# Recognizing a Pseudomonas PAAR domain with a nanobody

A surface built from strands and loops poses a mixed chemical problem. On this PAAR domain-containing protein from Pseudomonas, nonpolar side chains lie among charged residues and backbone groups, and a nanobody must suit them all in both shape and polarity.

Target sequence: MSISNDHSAVSFSNELTPEVLATLSPSVTSVTAIYRLATQGSRTRDGGVIRQATSPMTITLSGGQAVGVAQTGDWVEYPDGSQAQIITGAGEHSRLGEHSVALVGSVLSNGDEIIDTLQDCALIAQQAGKSMADDFLAVVG

Starting nanobody: QVQLQESGGGLVQAGGSLRLSCAASGSVSSINPMGWYRQAPGKQREFVAISGYIWIAFAGSVKGRFTISRDNAKNTVYLQMNSLEPEDTAVYYCNVYTRTGQYWGQGTQVTVSA

Predicted starting complex, target first:
């Protein structure tokens, strides 16, 4: 069974394309960047994977599988058995309960970074002339 | 506390459309995001769509057929459901997140006849 990874990635990055723009509400204009929500199965630059996403939100992938949306405080696991924690996200005003939603681009406690996600529908759009929150993807120590 | 009032459900033939509304009241200043889940008889509640201030998401099974919008002044989220199929028959629940937790509406029945 092909589940969307023939010649395309099973994963999605923050690349802004006309196809992405076509999926946005008409009221979301002048988009200069996107930041997708990270999920269980998101990978990091240095080879980590989010094995368990603890937010209460799930997203059904195009193949029917549900994955959890990740949040700050979730753990990334590495092949050598080590772990690091997600420490930045979309900020206080983009929470799912007590924690900020994690994004492609979120930084980990070891300096690593989330680079992709398994879902292609949930994102934050940066619009020209609109400031992101001060705590958007902000590194904390 | 947040109270949620859903409306707009009903009976519709396959291929038809419905628009659901959910108005939030009470301690609404901390709401982010608002969305919809649904539950068919004998099945688990499943995610349908969600809207934050600057982001939206849809379940794959409804993408392209449903749209979501939000009127922040009224603390109201809308789900426009087009090209309805019998498999969309379910109770649709409004759902919101705040710092203190997650809140659910009482649900509104949507029935799509063949």
């Amino acid at each position: 069974m092909s589940i969307s990874n023939d010649h395309s990635a099973v994963s999605f990055s923050n690349e802004l394309t006309p196809e992405v723009l076509a999926t946005l509400s008409p009221s979301v204009t002048s988009v200069t960047a996107i930041y997708r929500l990270a999920t269980q199965g998101s990978r990091t630059r240095d080879g980590g994977v989010i094995r368990q996403a603890t937010s209460p939100m799930t997203i059904t992938l195009s193949g029917g599988q549900a994955v959890g949306v990740a949040q700050t405080g979730d753990w990334v696991e590495y092949p050598d058995g080590s772990q690091a924690q997600i420490i930045t996200g979309a900020g206080e005003h983009s929470r799912l309960g007590e924690h900020s939603v994690a994004l492609v681009g979120s930084v980990l406690s070891n300096g690593d970074e989330i680079i992709d996600t398994l879902q292609d529908c949930a994102l934050i759009a940066q619009q020209a002339g609109k400031s992101m929150a001060d705590d958007f993807l902000a590194v904390v120590g | 506390q947040v109270q949620l009032q859903e409306s707009g459900g009903g009976l519709v033939q396959a291929g038809g459309s419905l628009r659901l509304s959910c108005a939030a009241s009470g301690s609404v200043s901390s709401i982010n995001p608002m969305g919809w889940y649904r539950q068919a008889p004998g099945k688990q509640r499943e995610f349908v769509a969600i809207s934050g201030y600057i982001w939206i998401a849809f379940a794959g099974s409804v993408k392209g057929r449903f749209t979501i919008s939000r009127d922040n002044a009224k603390n109201t989220v809308y789900l426009q459901m087009n090209s309805l199929e019998p498999e969309d028959t379910a109770v649709y629940y409004c759902n919101v997140y705040t710092r203190t937790g997650q809140y659910w509406g009482q649900g509104t029945q949507v029935t799509v006849s063949a």

All structures and outcomes here are computed, so experiments might show different effects on binding. Residues are numbered sequentially along each chain, not by an antibody scheme. Each trial alters the template, meaning the best design so far, and is judged against it.

## I56Q

Binder I56, in CDR2, only grazes target L123. Replacing it with glutamine is predicted to be harmless, with no advantage, and the template stays. Glutamine makes the same faint contact, suggesting that this side chain contributes little in the starting pose.

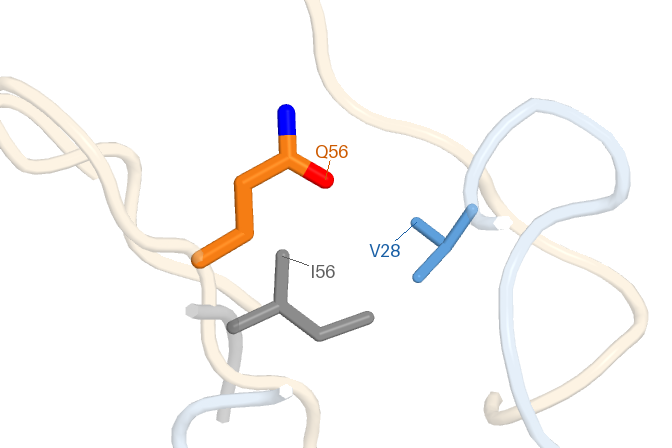
I56Q near target V28, with the old side chain gray, the new one orange and target residues blue. Throughout, dashed lines are the polar contacts of just the one model drawn; the text follows the consensus of the predictions, so the two can differ.

## I54E

Binder I54, also in CDR2, rests against target I124. Glutamate brings neither a predicted gain nor a loss, and is not kept. It only brushes target I124, S131, M132 and A133, so the isoleucine's packing appears dispensable at this stage.

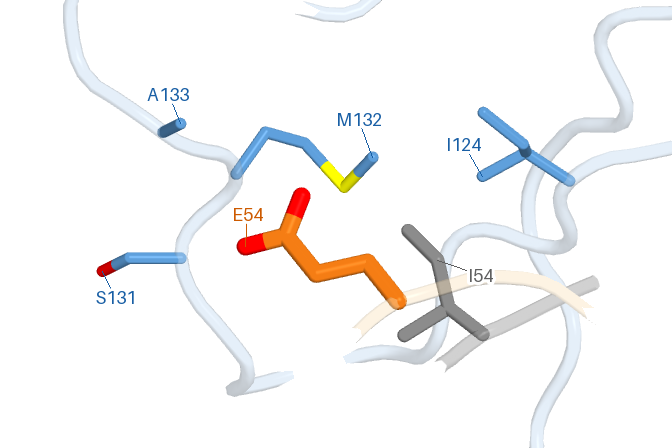
I54E with target I124, S131, M132 and A133.

## N32D

In CDR1, binder N32 forms a hydrogen bond to the backbone of target H93. Aspartate is predicted to be neutral, leaving the template as it is. The bond gives way to light contact with target H93, S94 and R95, and was probably worth little.

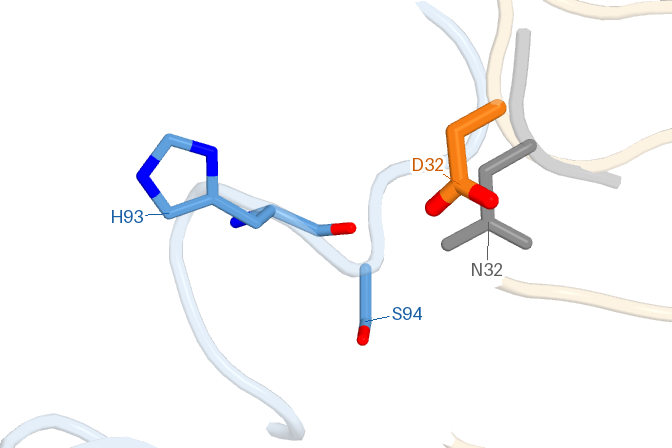
N32D beside target H93 and S94.

## P33F

Binder P33, in CDR1, lies against target L96. With phenylalanine the prediction is essentially unchanged, and proline stays. The larger ring covers target S94, R95 and L96, but wider contact does not necessarily mean a better fit.

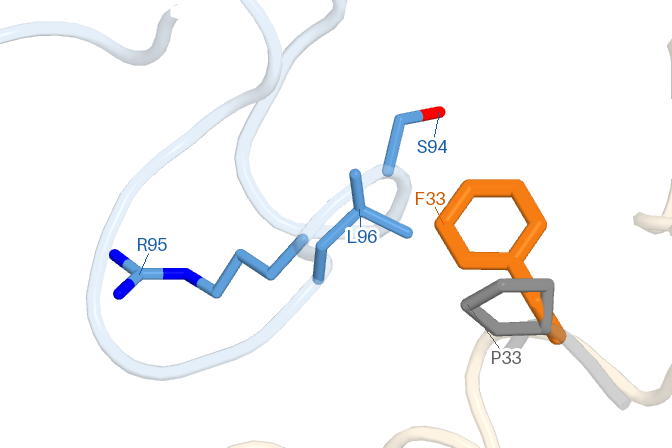
P33F with target S94, R95 and L96.

## Y97S and R99Q

Two CDR3 residues change together. Binder Y97 packs against target P56 and L96, while binder R99 forms a salt bridge with target E92 and leans on the like-charged R95. The result is a predicted loss, and both changes are dropped. The nanobody no longer has a reliable placement. Removing either the ring or the charge could be responsible.

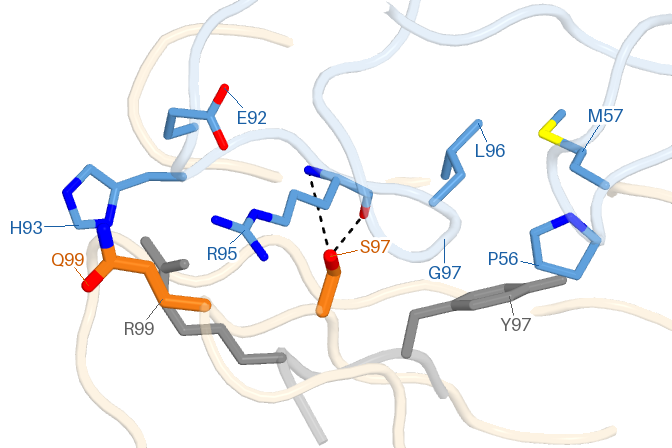
Y97S and R99Q with target P56, M57, E92, H93, R95, L96 and G97.

## Y97K

Lysine alone now replaces the binder tyrosine that meets target P56 and L96. This is predicted to be harmful and is discarded. The docking becomes uncertain, plausibly because a charge is ill suited to a nonpolar patch.

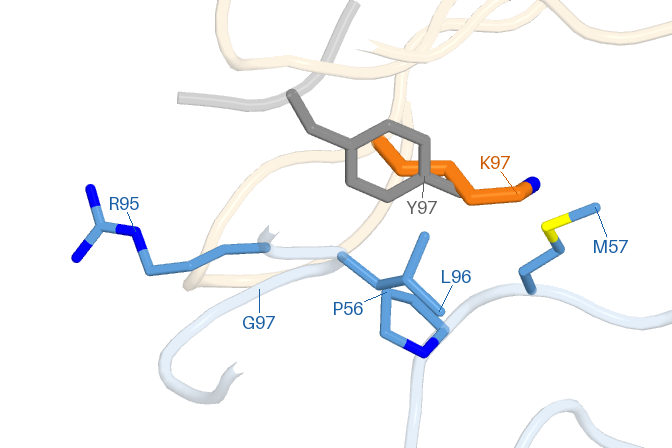
Y97K with target P56, M57, R95, L96 and G97.

## Y97I

Isoleucine takes the place of the same tyrosine over target P56 and L96. The change is predicted to be harmless, though it does not displace the template. Isoleucine retains target L96, while binder P33 loses its own contact there. Nonpolar character seems to matter more than an aromatic ring.

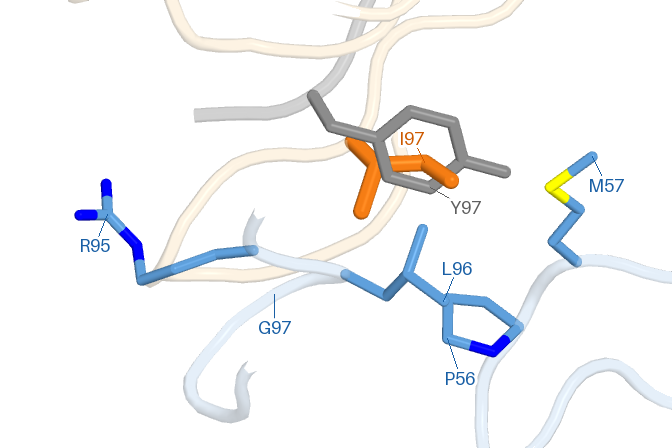
Y97I with target P56, M57, R95, L96 and G97.

## Y97R

Arginine is substituted for binder Y97 at the same target proline and leucine. A predicted loss follows, and tyrosine remains. As with lysine, no dependable pose emerges. The nonpolar patch probably disfavors a cation, and nearby target R95 may add repulsion.

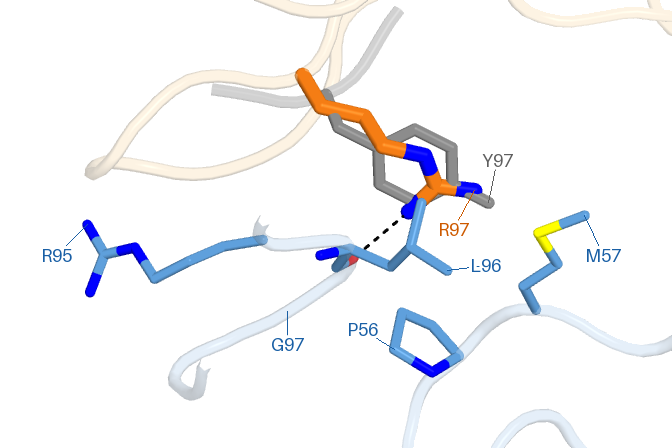
Y97R with target P56, M57, R95, L96 and G97.

## W55L

Binder W55, in CDR2, sits against target L37 and I124. Leucine gives a predicted gain and enters the template. It keeps both contacts and adds target L123. The smaller aliphatic side chain may nestle among these residues more easily than a broad, rigid indole.

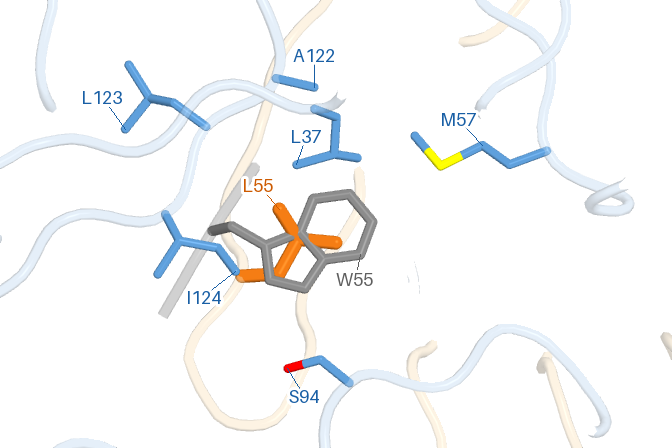
W55L with target L37, M57, S94, A122, L123 and I124.

## I54L and Q102D

Binder I54 contacts target I124, and binder Q102, in CDR3, contacts target P56. Changing them to leucine and aspartate produces a large predicted gain, and both are carried forward.

Binder L54 now packs against target K130 and M132, while binder D102 only skims target P56. Backbone hydrogen bonds join binder L54 to target A125 and binder I56 to target L123. Binder I56 also reaches target V28, and binder Y53 bonds to the backbone of target S131. The pattern suggests that CDR2 pairs with the target strand, although neither change can be credited alone.

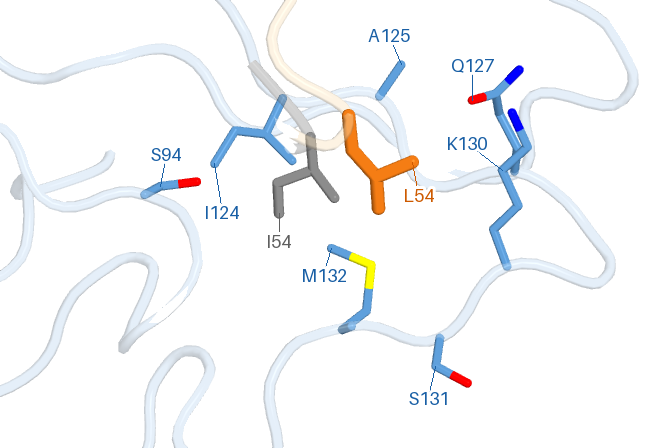
I54L with target S94, I124, A125, Q127, K130, S131 and M132.

## A57Q

Binder A57, in CDR2, presses against target A122. Glutamine is predicted to be harmful, so the template is retained. The new side chain meets target L123, but binder Y53 loses its contacts with target H93 and S131, and the backbone bond from binder L54 to target A125 disappears. Added bulk probably pushes CDR2 out of position.

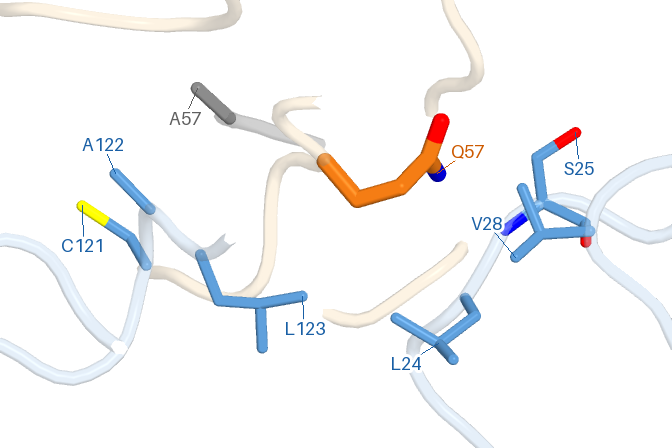
A57Q with target L24, S25, V28, C121, A122 and L123.

## Y53T

Binder Y53, in CDR2, lies on target H93 and hydrogen-bonds to the backbone of target S131. Threonine brings a predicted loss and is set aside. It scarcely reaches target H93, and neighboring binder L54 loses its hold on target A125 and K130. Tyrosine's reach may brace this part of the loop.

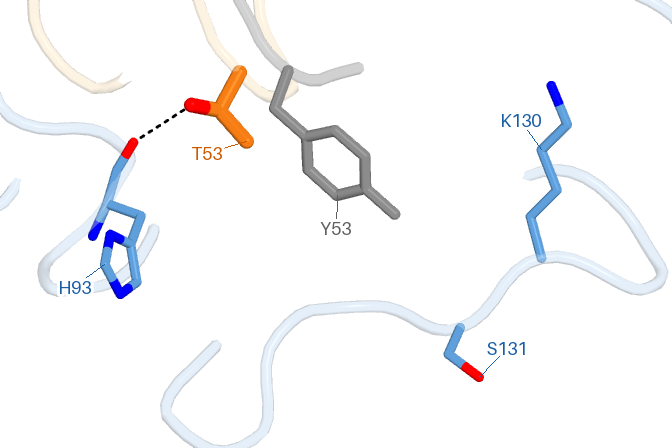
Y53T with target H93, K130 and S131.

## L54E and D102Q

Binder L54 has a backbone bond to target A125 and packs against target K130 and M132, whereas binder D102 lightly touches target P56. Together, glutamate and glutamine are predicted to be harmful, and neither is kept.

Glutamine restores packing against target P56, but glutamate only grazes target L123, I124 and A125, and binder Y53 loses its bond to target S131. Glutamate was tolerated in place of isoleucine earlier, so the loss may reflect giving up leucine's fit more than introducing charge. The change at 102 could also contribute.

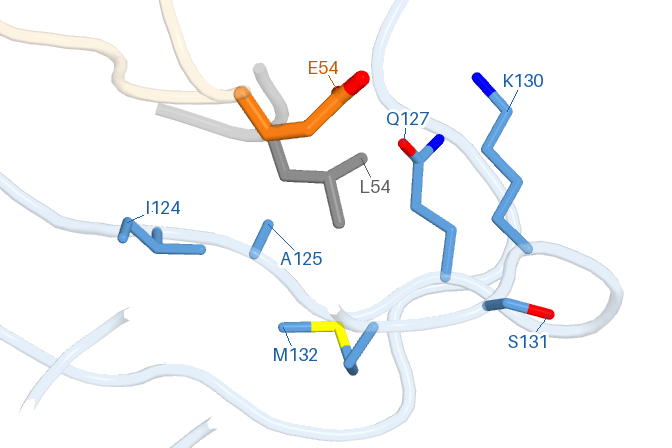
L54E with target I124, A125, Q127, K130, S131 and M132.

## I50N and A59W

In CDR2, binder I50 packs against target M57, and binder A59 is in marginal contact with target C121. Asparagine and tryptophan at these positions cause a large predicted loss, leaving the template unchanged. Asparagine finds no stable partner, tryptophan rests on target T60, and binder L54 parts from target K130. Lost nonpolar packing, added bulk or both could be the cause.

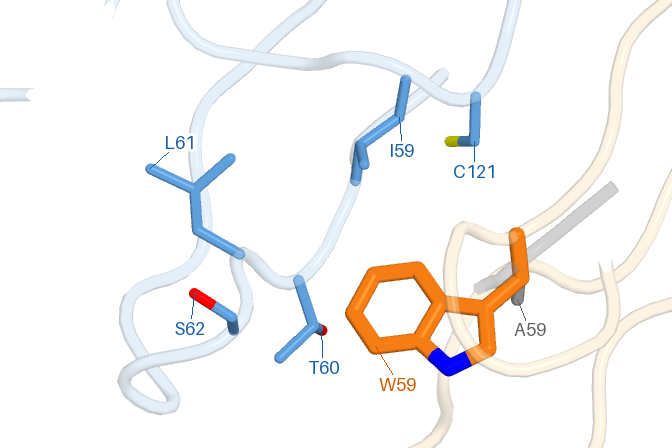
A59W with target I59, T60, L61, S62 and C121.

## A57G

Glycine removes the methyl group with which binder A57 meets target A122. This is predicted to be strongly helpful and becomes part of the template.

Glycine itself hardly touches target C121 and A122, and binder I56 leaves target V28, but contacts form elsewhere. In the binder's framework, Y37 bonds to the backbone of target T58 and F47 packs against target C121. Binder P33 also meets target L96. Removing the side chain may let the nanobody settle closer, or allow a more suitable backbone conformation.

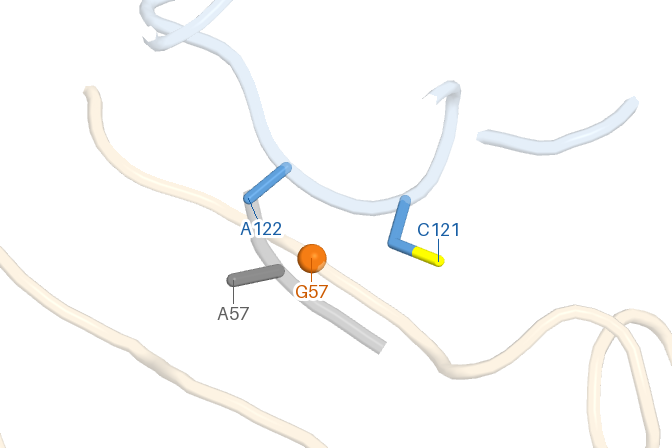
A57G beside target C121 and A122.

## G57W

Binder G57, in faint contact with target C121 and A122, becomes tryptophan. The predicted loss is large, and glycine stays. No convincing placement survives, consistent with the other variants here in suggesting very little room for a side chain.

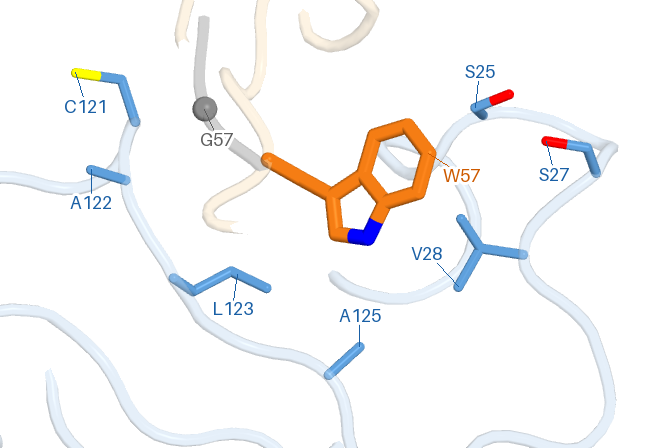
G57W with target S25, S27, V28, C121, A122, L123 and A125.

## The resulting nanobody

The best design carries I54L, W55L, A57G and Q102D. It represents a large predicted gain over the start, and its interface is modelled with confidence.

Final sequence: QVQLQESGGGLVQAGGSLRLSCAASGSVSSINPMGWYRQAPGKQREFVAISGYLLIGFAGSVKGRFTISRDNAKNTVYLQMNSLEPEDTAVYYCNVYTRTGDYWGQGTQVTVSA

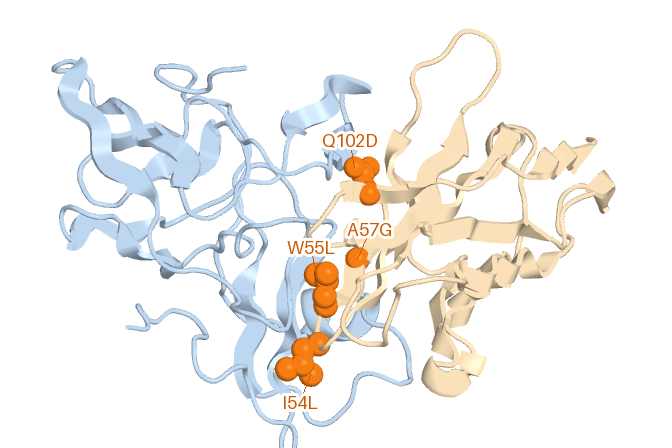
The final complex, with the target pale blue, the binder pale orange and side chains that differ from the start as orange spheres.

## What this target asks of a binder

The predictions favor a CDR2 that lies closely along the target strand, with binder L54, I56 and F58 making backbone hydrogen bonds to target A125, L123 and C121. They favor glycine at binder 57, leucine at 55 against target L37 and I124, and tyrosine at 53 reaching target H93 and S131. Leucine at 54, against target K130 and M132, is favored in combination with aspartate at 102.

Binder 97 is best kept largely nonpolar, with tyrosine or isoleucine covering target L96. The modelled interface also rests on binder F47 and I50 against target M57, and on salt bridges from binder R99 to target E92 and binder K63 to target D120, though none of these is tested alone.

The predictions argue against bulk at binder 57, positive charge at 97, shortening 53 to threonine, and combining asparagine at 50 with tryptophan at 59.